Student: The target is the DUF559 domain-containing protein from an uncultured Caudovirales phage.
Target sequence: MKHDYSAAVRLACRALQIPEPTAEYVFALPRKFRADFCWIPQQIILEIEGGTWIQGRHSRGESDHEKYNLAASLGYRVFRTTPQKVGNLALYHLIKGLL
Starting sequence of the binder: SLEALLKQRDEIFEEAKAFRKGIDMIYKALSESDLYSQEQKLKILEQLYKDYQYEHSLKQQHNAVQREYDRRAAQ

This is the structural model for those sequences.
């Protein structure tokens, strides 16, 4: 499922002439939290999040809280999208302004 | 091996499918966007055409691997 969306991220980056991010990047060794995509020099993370209201969830688990708090403490800016919106060029235009 | 050819074929198929999906999503987003001038849209479409050509080449590669598998399996 996430594999299918990595092409959309790469193609959107090519379309707007921005660098392609590193997929599945471990950003906080020795902790093994993994970012879906990361522009490493700029410390920008992009997360593709699935369904939001399944079984009473609000799109976050307990480990997601730890992951995002740790990313913030390390200076990362975390952007979040969904499978339905991963091709939205407005998202990548916003990120382009930060590169 | 025949198993290796099947794996290669399936990997090429999945990459081609992912590229087609990505191309379609970007095209839809471009058609719905107010962010870009027509000149900028044409530049983005030019890149999408190159991505489409890559997807087409993957389909050709998939078919070639399928033919090799069929050839070996008939022996």
């Amino acid at each position: 499922m996430k594999h299918d969306y990595s092409a959309a991220v790469r193609l959107a980056c090519r379309a707007l002439q921005i660098p392609e991010p590193t997929a599945e990047y471990v950003f906080a060794l020795p902790r093994k939290f993994r970012a879906d995509f990361c522009w490493i020099p700029q410390q920008i993370i992009l997360e593709i999040e699935g369904g939001t209201w399944i079984q009473g969830r609000h799109s976050r688990g307990e480990s997601d809280h730890e992951k995002y708090n740790l990313a913030a403490s390390l200076g990362y800016r975390v952007f979040r999208t969904t499978p339905q919106k991963v091709g939205n060029l407005a998202l990548y235009h916003l990120i382009k302004g930060l590169l | 091996s025949l198993e290796a050819l099947l794996k290669q074929r399936d990997e090429i198929f999945e990459e081609a499918k992912a590229f087609r999906k990505g191309i379609d999503m970007i095209y839809k987003a471009l058609s719905e966007s107010d962010l870009y001038s027509q000149e900028q849209k044409l530049k983005i479409l030019e890149q999408l055409y190159k991505d489409y050509q890559y997807e087409h080449s993957l389909k050709q590669q998939h078919n070639a691997v399928q033919r090799e598998y069929d050839r070996r399996a008939a022996q």
The structures and binding outcomes discussed here are all computed from predicted interfaces, and none has been measured. The first design puts isoleucine in place of Lys21 and leucine in place of Ile26, both on the binder's first helix. How does it compare with the starting sequence?

Tutor: It is predicted to bind worse, so the starting sequence stays the best design so far. There, the binder's Lys21 lies against the target's Tyr5, and Ile26 sits among the target's Leu11, Ala12 and Leu89. With both mutations, the model no longer settles on a reliable placement. Both new side chains are nonpolar, so greasiness alone evidently isn't enough, and the pair can't tell us which mutation does the harm.

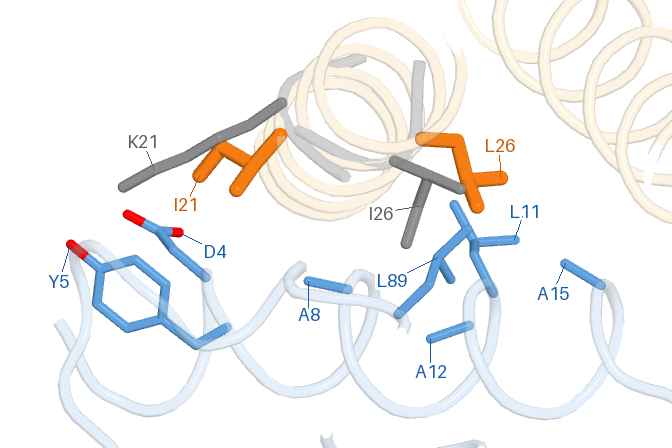
Isoleucine at 21 and leucine at 26 laid onto the earlier pose, with the old side chains in gray, the new ones in orange and target residues including Tyr5, Leu11, Ala12 and Leu89 in blue. These views use one predicted model apiece and draw its polar contacts as dashes; the text counts only contacts that most of the models share.

Student: Now alanine replaces Gly22 on the first helix, and lysine replaces Arg72 far along the second. What happens?

Tutor: The modelled interaction gets stronger, and both mutations are carried forward. Gly22 has only slight contact with the target's Ala8 and Leu11, whereas Ala22 sits firmly against Ala7, Ala8 and Leu11. The likely reason is that alanine's small methyl group adds nonpolar contact. Residue 72 has no steady contact with the target before or after, so nothing visible at the interface credits it, though the two were never separated.

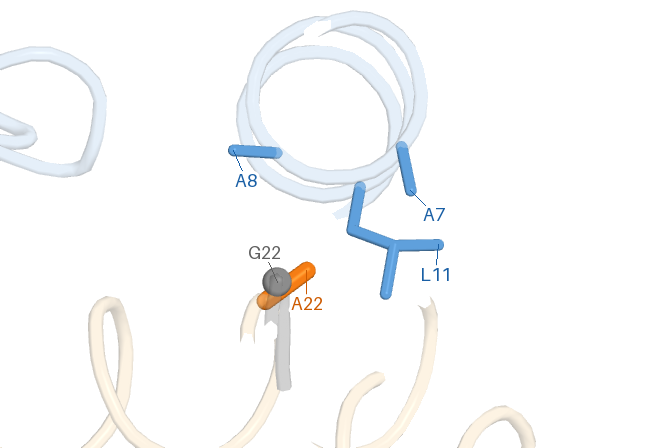
Alanine in place of Gly22, near the target's Ala7, Ala8 and Leu11.

Student: The next design has leucine in place of Ile23 and glutamate in place of Ile44. Where does that leave us?

Tutor: Much worse off, by the model, so neither mutation is kept. Ile23, on the first helix, only grazes the target's Leu11. Ile44, on the second, rests against the target's Ala15 and Leu89. The variant has no dependable predicted pose. Glutamate would bring a negative charge to a nonpolar patch, which may well contribute, but leucine at 23 came along with it and the blame can't be divided.

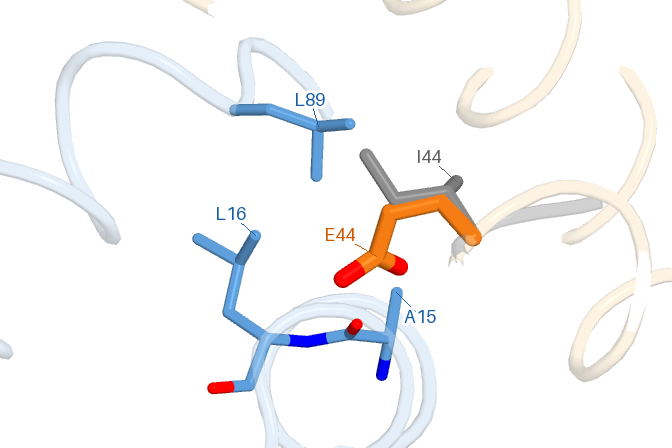
Glutamate in place of Ile44, laid onto the earlier pose beside the target's Ala15, Leu16 and Leu89.

Student: Suppose isoleucine replaces the new Ala22, and tryptophan replaces Tyr36 in the loop between the helices.

Tutor: That is predicted to be strongly deleterious, and the best design so far is unchanged. Ala22 nestles against the target's Ala7, Ala8 and Leu11, while Tyr36 packs against Leu89 and its side chain hydrogen-bonds to that residue's backbone. The model finds no trustworthy arrangement for the variant. Both replacements are bulkier, so crowding is a reasonable suspicion, at one site or both.

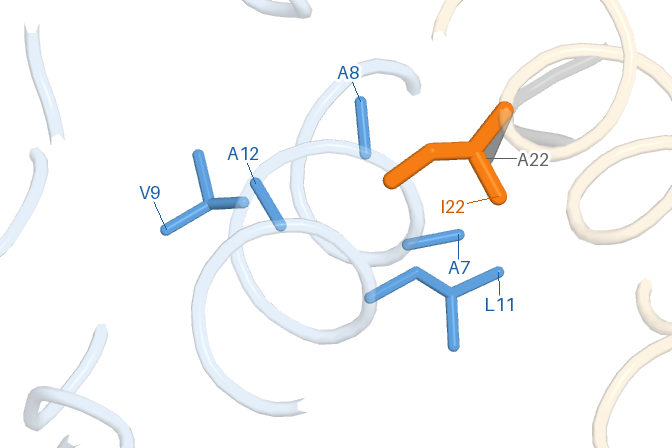
Isoleucine in place of Ala22, laid onto the earlier pose near the target's Ala7, Ala8 and Leu11.

Student: What about a single mutation, lysine in place of Ala29, toward the end of the first helix?

Tutor: It is far less likely to bind, by the model, and is dropped. Ala29 makes only light contact with the target's Gly87, Asn88 and Leu89. Lysine is long and positively charged, and with it the predicted complex loses its definition. Its size, its charge or both may be unwelcome at this site.

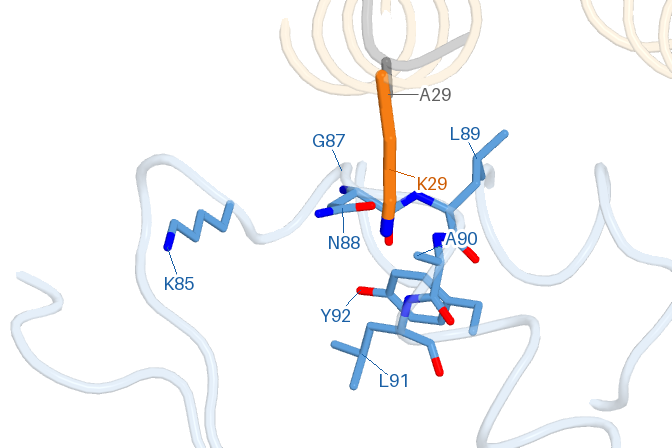
Lysine in place of Ala29, laid onto the earlier pose near the target's Gly87, Asn88 and Leu89.

Student: Back to Ile26, changed alone this time, to tryptophan. It stays nonpolar but grows a lot.

Tutor: The modelled interaction gets much weaker, and isoleucine stays. Ile26 is in close contact with the target's Leu11, Ala12 and Leu89, and the tryptophan variant has no reliable pose to replace that. Tryptophan's much larger ring system is probably too big for the space isoleucine fills.

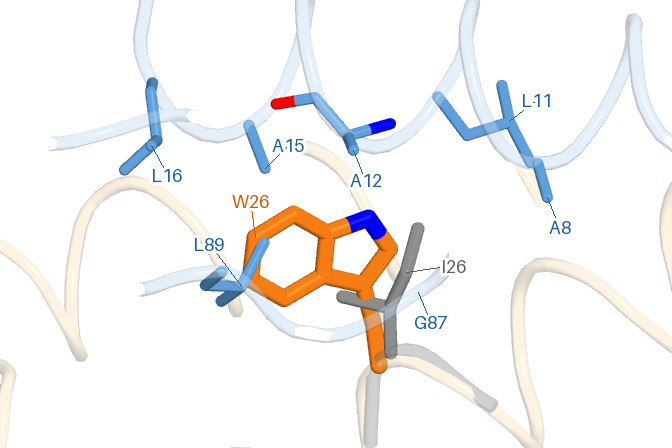
Tryptophan in place of Ile26, laid onto the earlier pose among the target's Leu11, Ala12 and Leu89.

Student: And tryptophan in place of Gln47, on the second helix?

Tutor: Again the design is predicted to bind far worse, and Gln47 is retained. That glutamine lies against the target's Arg14 and Ala15. Swapping it for a large aromatic leaves the model without a confident complex, perhaps because the side chain is too bulky, or because glutamine's polarity suits a site beside an arginine.

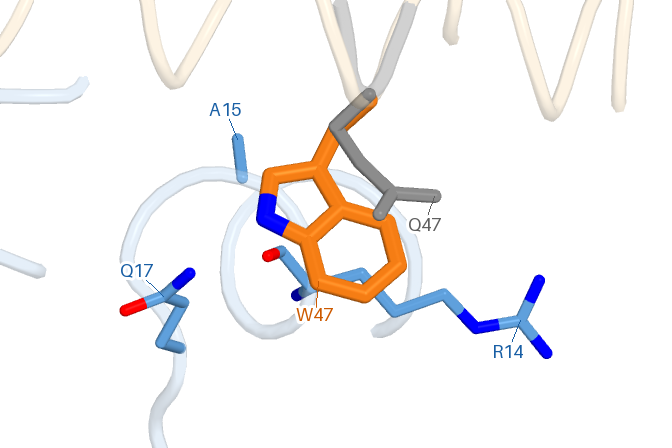
Tryptophan in place of Gln47, laid onto the earlier pose beside the target's Arg14 and Ala15.

Student: At position 29 lysine has been tried. Now leucine replaces Ala29, with no charge at all.

Tutor: Binding is still predicted to be far worse, so alanine remains. The light contacts with the target's Gly87, Asn88 and Leu89 give way to an unreliable pose. Since leucine is uncharged, charge can't be the whole story here. Leucine and lysine are both much larger than alanine, which makes size the simpler inference.

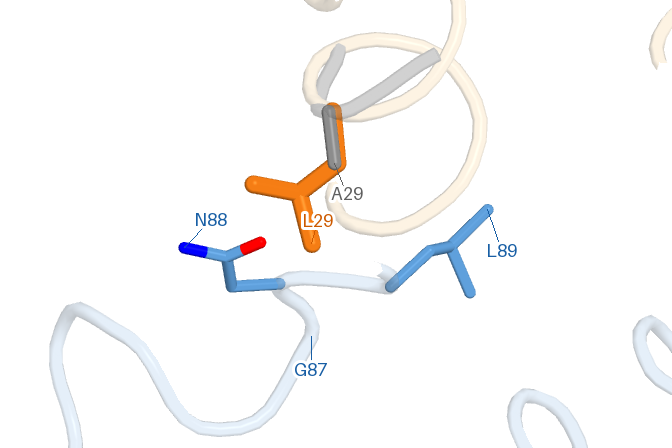
Leucine in place of Ala29, laid onto the earlier pose near the target's Gly87, Asn88 and Leu89.

Student: Next, two side chains get cut back: alanine in place of Tyr36 and glycine in place of Asp51.

Tutor: This pair is predicted to be highly deleterious and isn't kept. Tyr36 contributes packing on the target's Leu89 and a hydrogen bond to its backbone. Asp51, on the second helix, touches Leu11 and forms a salt bridge with the target's Arg14. Alanine and glycine can't supply those side-chain interactions, which plausibly explains the drop, although the two losses aren't separated.

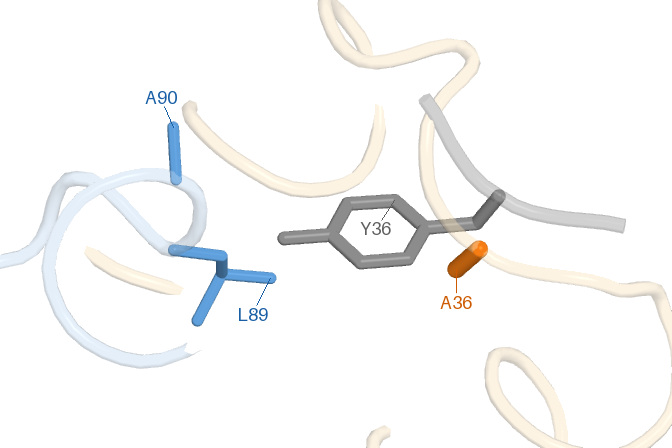
Alanine in place of Tyr36, near the target's Leu89 and Ala90.

Student: Here glutamate goes in twice, in place of Met25 on the first helix and Gln47 on the second.

Tutor: The model rates the result far below the best design so far, which stands. Met25 packs against the target's Val86 and Gly87, and Gln47 against Arg14 and Ala15. Neither set of contacts can be relied on in the variant. A charge beside Val86 looks unfavorable, while one near Arg14 might have been expected to help. The pair doesn't show what each mutation does.

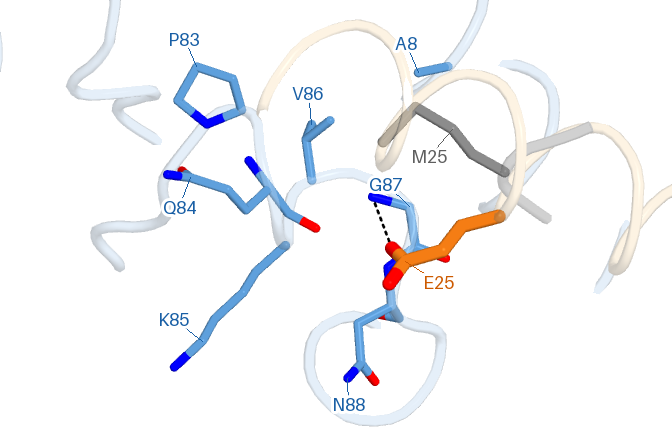
Glutamate in place of Met25, near the target's Val86 and Gly87.

Student: Glutamate replaces Gln47 again, now together with glutamate in place of Leu35 in the loop.

Tutor: It too is predicted to bind far worse, and both originals stay. Leu35 rests on the target's Ala90, a nonpolar contact that a charged side chain would probably serve poorly. The predicted pose is again unreliable. Glutamate at 47 has now appeared in two poor designs, but always with a partner, so its own effect remains unknown.

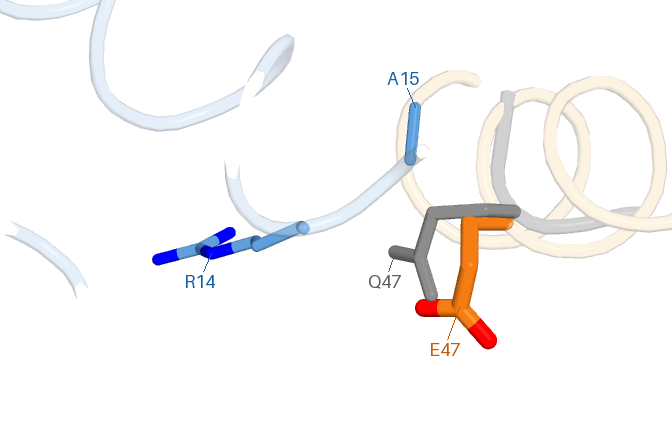
Glutamate in place of Gln47, laid onto the earlier pose beside the target's Arg14 and Ala15.

Student: The following design has arginine in place of Ile26 and serine in place of Asp51.

Tutor: Much less likely to bind, by the model, so neither is adopted. Arginine places a positive charge where isoleucine meets the target's Leu11, Ala12 and Leu89. Serine is uncharged, so it can't keep Asp51's salt bridge with the target's Arg14. Either change could hurt, and with no confident pose there is no way to apportion the loss.

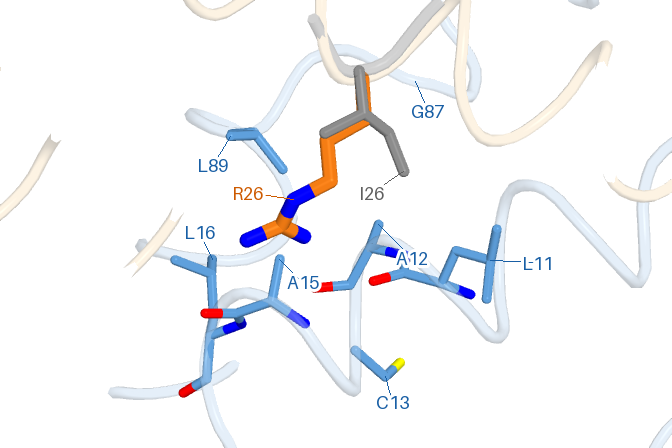
Arginine in place of Ile26, laid onto the earlier pose among the target's Leu11, Ala12 and Leu89.

Student: Leucine in place of Met25 seems a gentle mutation, one nonpolar side chain for another. Is it?

Tutor: Not according to the prediction, which is far worse, so Met25 stays. Methionine packs on the target's Val86 and Gly87, and the leucine variant has no dependable pose. The contacts don't explain why so similar a residue should cost so much.

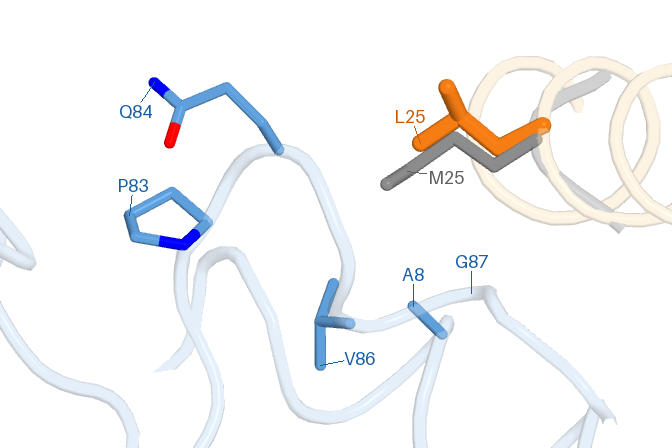
Leucine in place of Met25, laid onto the earlier pose near the target's Val86 and Gly87.

Student: What if lysine takes the place of Ala22, as the only mutation?

Tutor: The modelled interaction becomes far weaker, and alanine is kept. Ala22 fits against the target's Ala7, Ala8 and Leu11, all nonpolar. Lysine is both longer and charged, a likely mismatch on each count, and the complex is no longer confidently predicted.

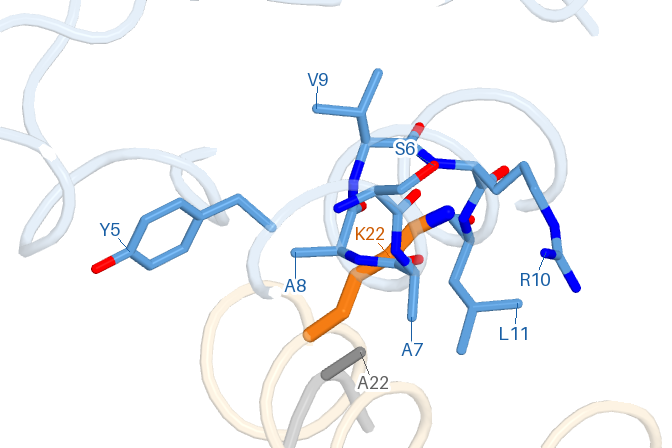
Lysine in place of Ala22, laid onto the earlier pose near the target's Ala7, Ala8 and Leu11.

Student: The same lysine at 22 is now joined by lysine in place of Ile26.

Tutor: This double mutant is also predicted to bind far worse than the best design so far, which holds its place. Two positive charges now face the nonpolar area around the target's Leu11, which both original side chains touch. Lysine at 22 was already harmful alone, so this design says little about what lysine at 26 adds.

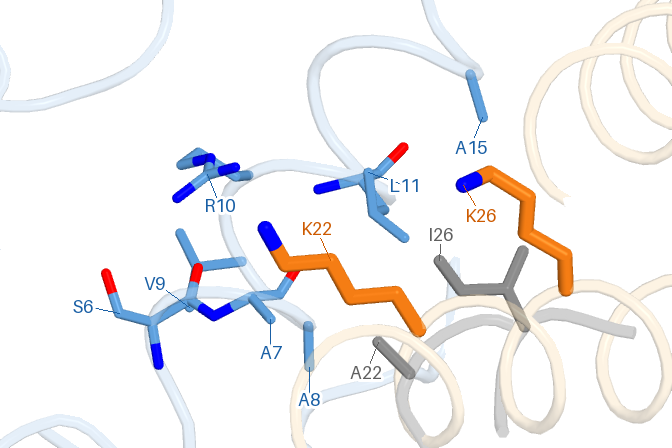
Lysines in place of Ala22 and Ile26, laid onto the earlier pose near the target's Ala7, Ala8 and Leu11.

Student: Position 29 comes up once more, with serine in place of Ala29.

Tutor: Binding is predicted to be far better, and serine is carried forward. Where alanine made only faint contact, Ser29 hydrogen-bonds to the target's Asn88 and to the backbone of Leu89, and packs against both residues. Serine is small and polar, which probably lets it add hydrogen bonds without the bulk of leucine or lysine. Elsewhere, the binder's Leu35 also gains contact with the target's His93.

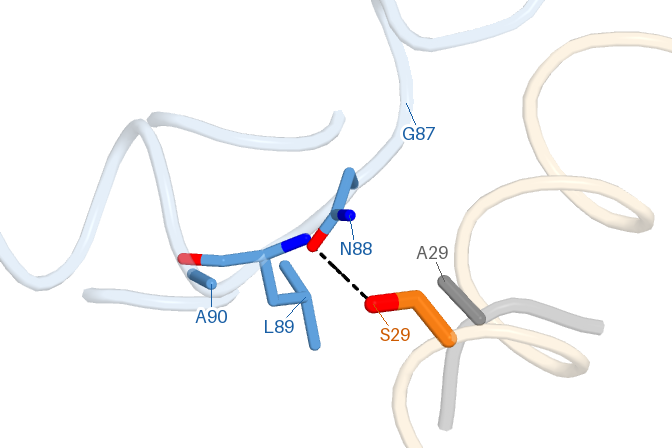
Serine in place of Ala29, near the target's Asn88 and Leu89.

Student: Building on that, methionine replaces Leu30 at the end of the first helix and phenylalanine replaces Tyr36 in the loop.

Tutor: The pair is predicted to be beneficial, and both mutations are kept. Met30 touches the target's Leu89 more lightly than Leu30 did. Phe36 keeps Tyr36's packing on Leu16 and Leu89 and adds contact with His93. The contacts therefore point toward phenylalanine, an aromatic without tyrosine's polar hydroxyl, but the two mutations weren't tested apart.

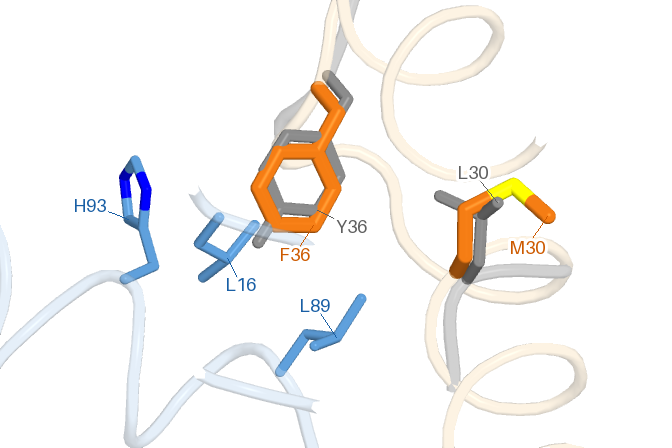
Phenylalanine in place of Tyr36 and methionine in place of Leu30, near the target's Leu16, Leu89 and His93.

Student: Does threonine in place of Ile44 change anything?

Tutor: It is predicted to be about neutral, so isoleucine stays. Thr44 gives up contact with the target's Leu16 and Leu89 but still packs on Ala15 and hydrogen-bonds to its backbone. The binder's Gln40 also picks up contacts with Ala15, Leu16 and Gln17. Polar gains may roughly offset the nonpolar losses.

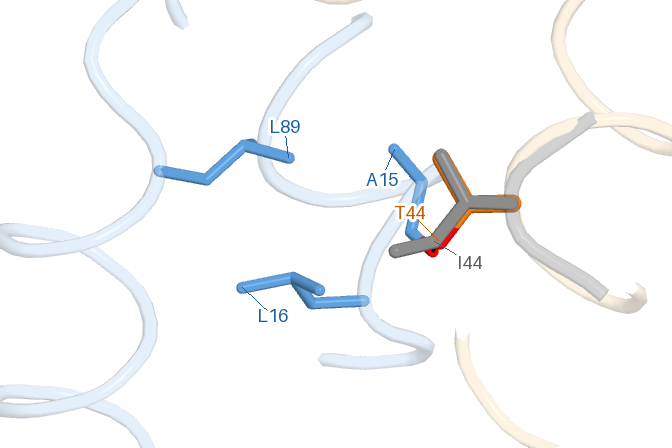
Threonine in place of Ile44, near the target's Ala15, Leu16 and Leu89.

Student: And glutamate in place of Ile26?

Tutor: Far worse, by the model, and isoleucine is retained. This time the contacts can be read: Glu26 still packs on the target's Leu11 and Leu89, and hydrogen-bonds to the backbone of Ala12. However, Ser29 loses its packing on Leu89. A negative charge in this largely nonpolar spot is probably costly, even with a hydrogen bond.

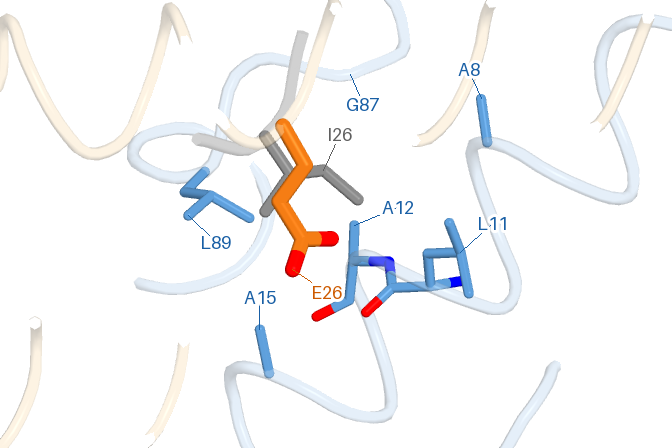
Glutamate in place of Ile26, among the target's Leu11, Ala12 and Leu89.

Student: So which design comes out on top?

Tutor: The one carrying Ala22, Ser29, Met30, Phe36 and Lys72, which is predicted to bind far better than the starting sequence.
Final sequence: SLEALLKQRDEIFEEAKAFRKAIDMIYKSMSESDLFSQEQKLKILEQLYKDYQYEHSLKQQHNAVQREYDRKAAQ

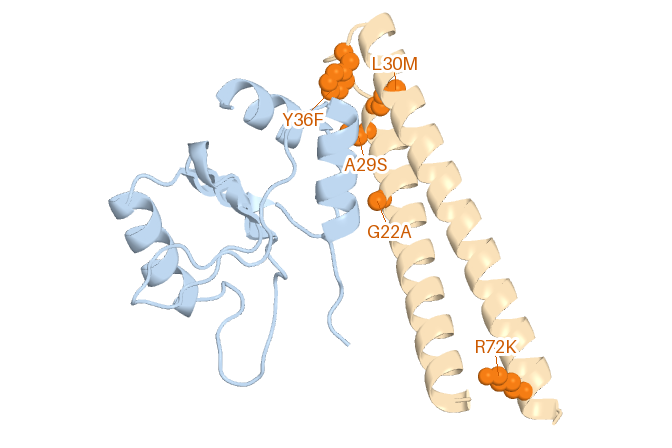
The whole final complex, with the target in pale blue, the binder in pale orange and the side chains that differ from the start as orange spheres.

Student: What does this target want from a binder?

Tutor: The predictions favor a nonpolar core with a few well-placed polar contacts. At 26, isoleucine suits the target's Leu11, Ala12 and Leu89: tryptophan and glutamate each fail alone, and the other replacements fail in combinations. At 22, keep alanine, since lysine fails alone and isoleucine fails alongside another mutation. Position 29 wants something small that can hydrogen-bond near Asn88 and Leu89. Serine does this, while leucine and lysine are poor.

At 36, an aromatic of moderate size looks best, with phenylalanine favored, though every mutation there came with another. Keep methionine at 25, even though the contacts don't say why leucine fails. Position 44 tolerates isoleucine or threonine. Keep glutamine at 47 rather than tryptophan; glutamate there is unresolved. Asp51's salt bridge with the target's Arg14 and Leu35's nonpolar contacts with Ala90 and His93 also seem worth preserving, though they were disturbed only in paired mutations. Above all, avoid bulk at 22 and 29, and charge at 22 and 26.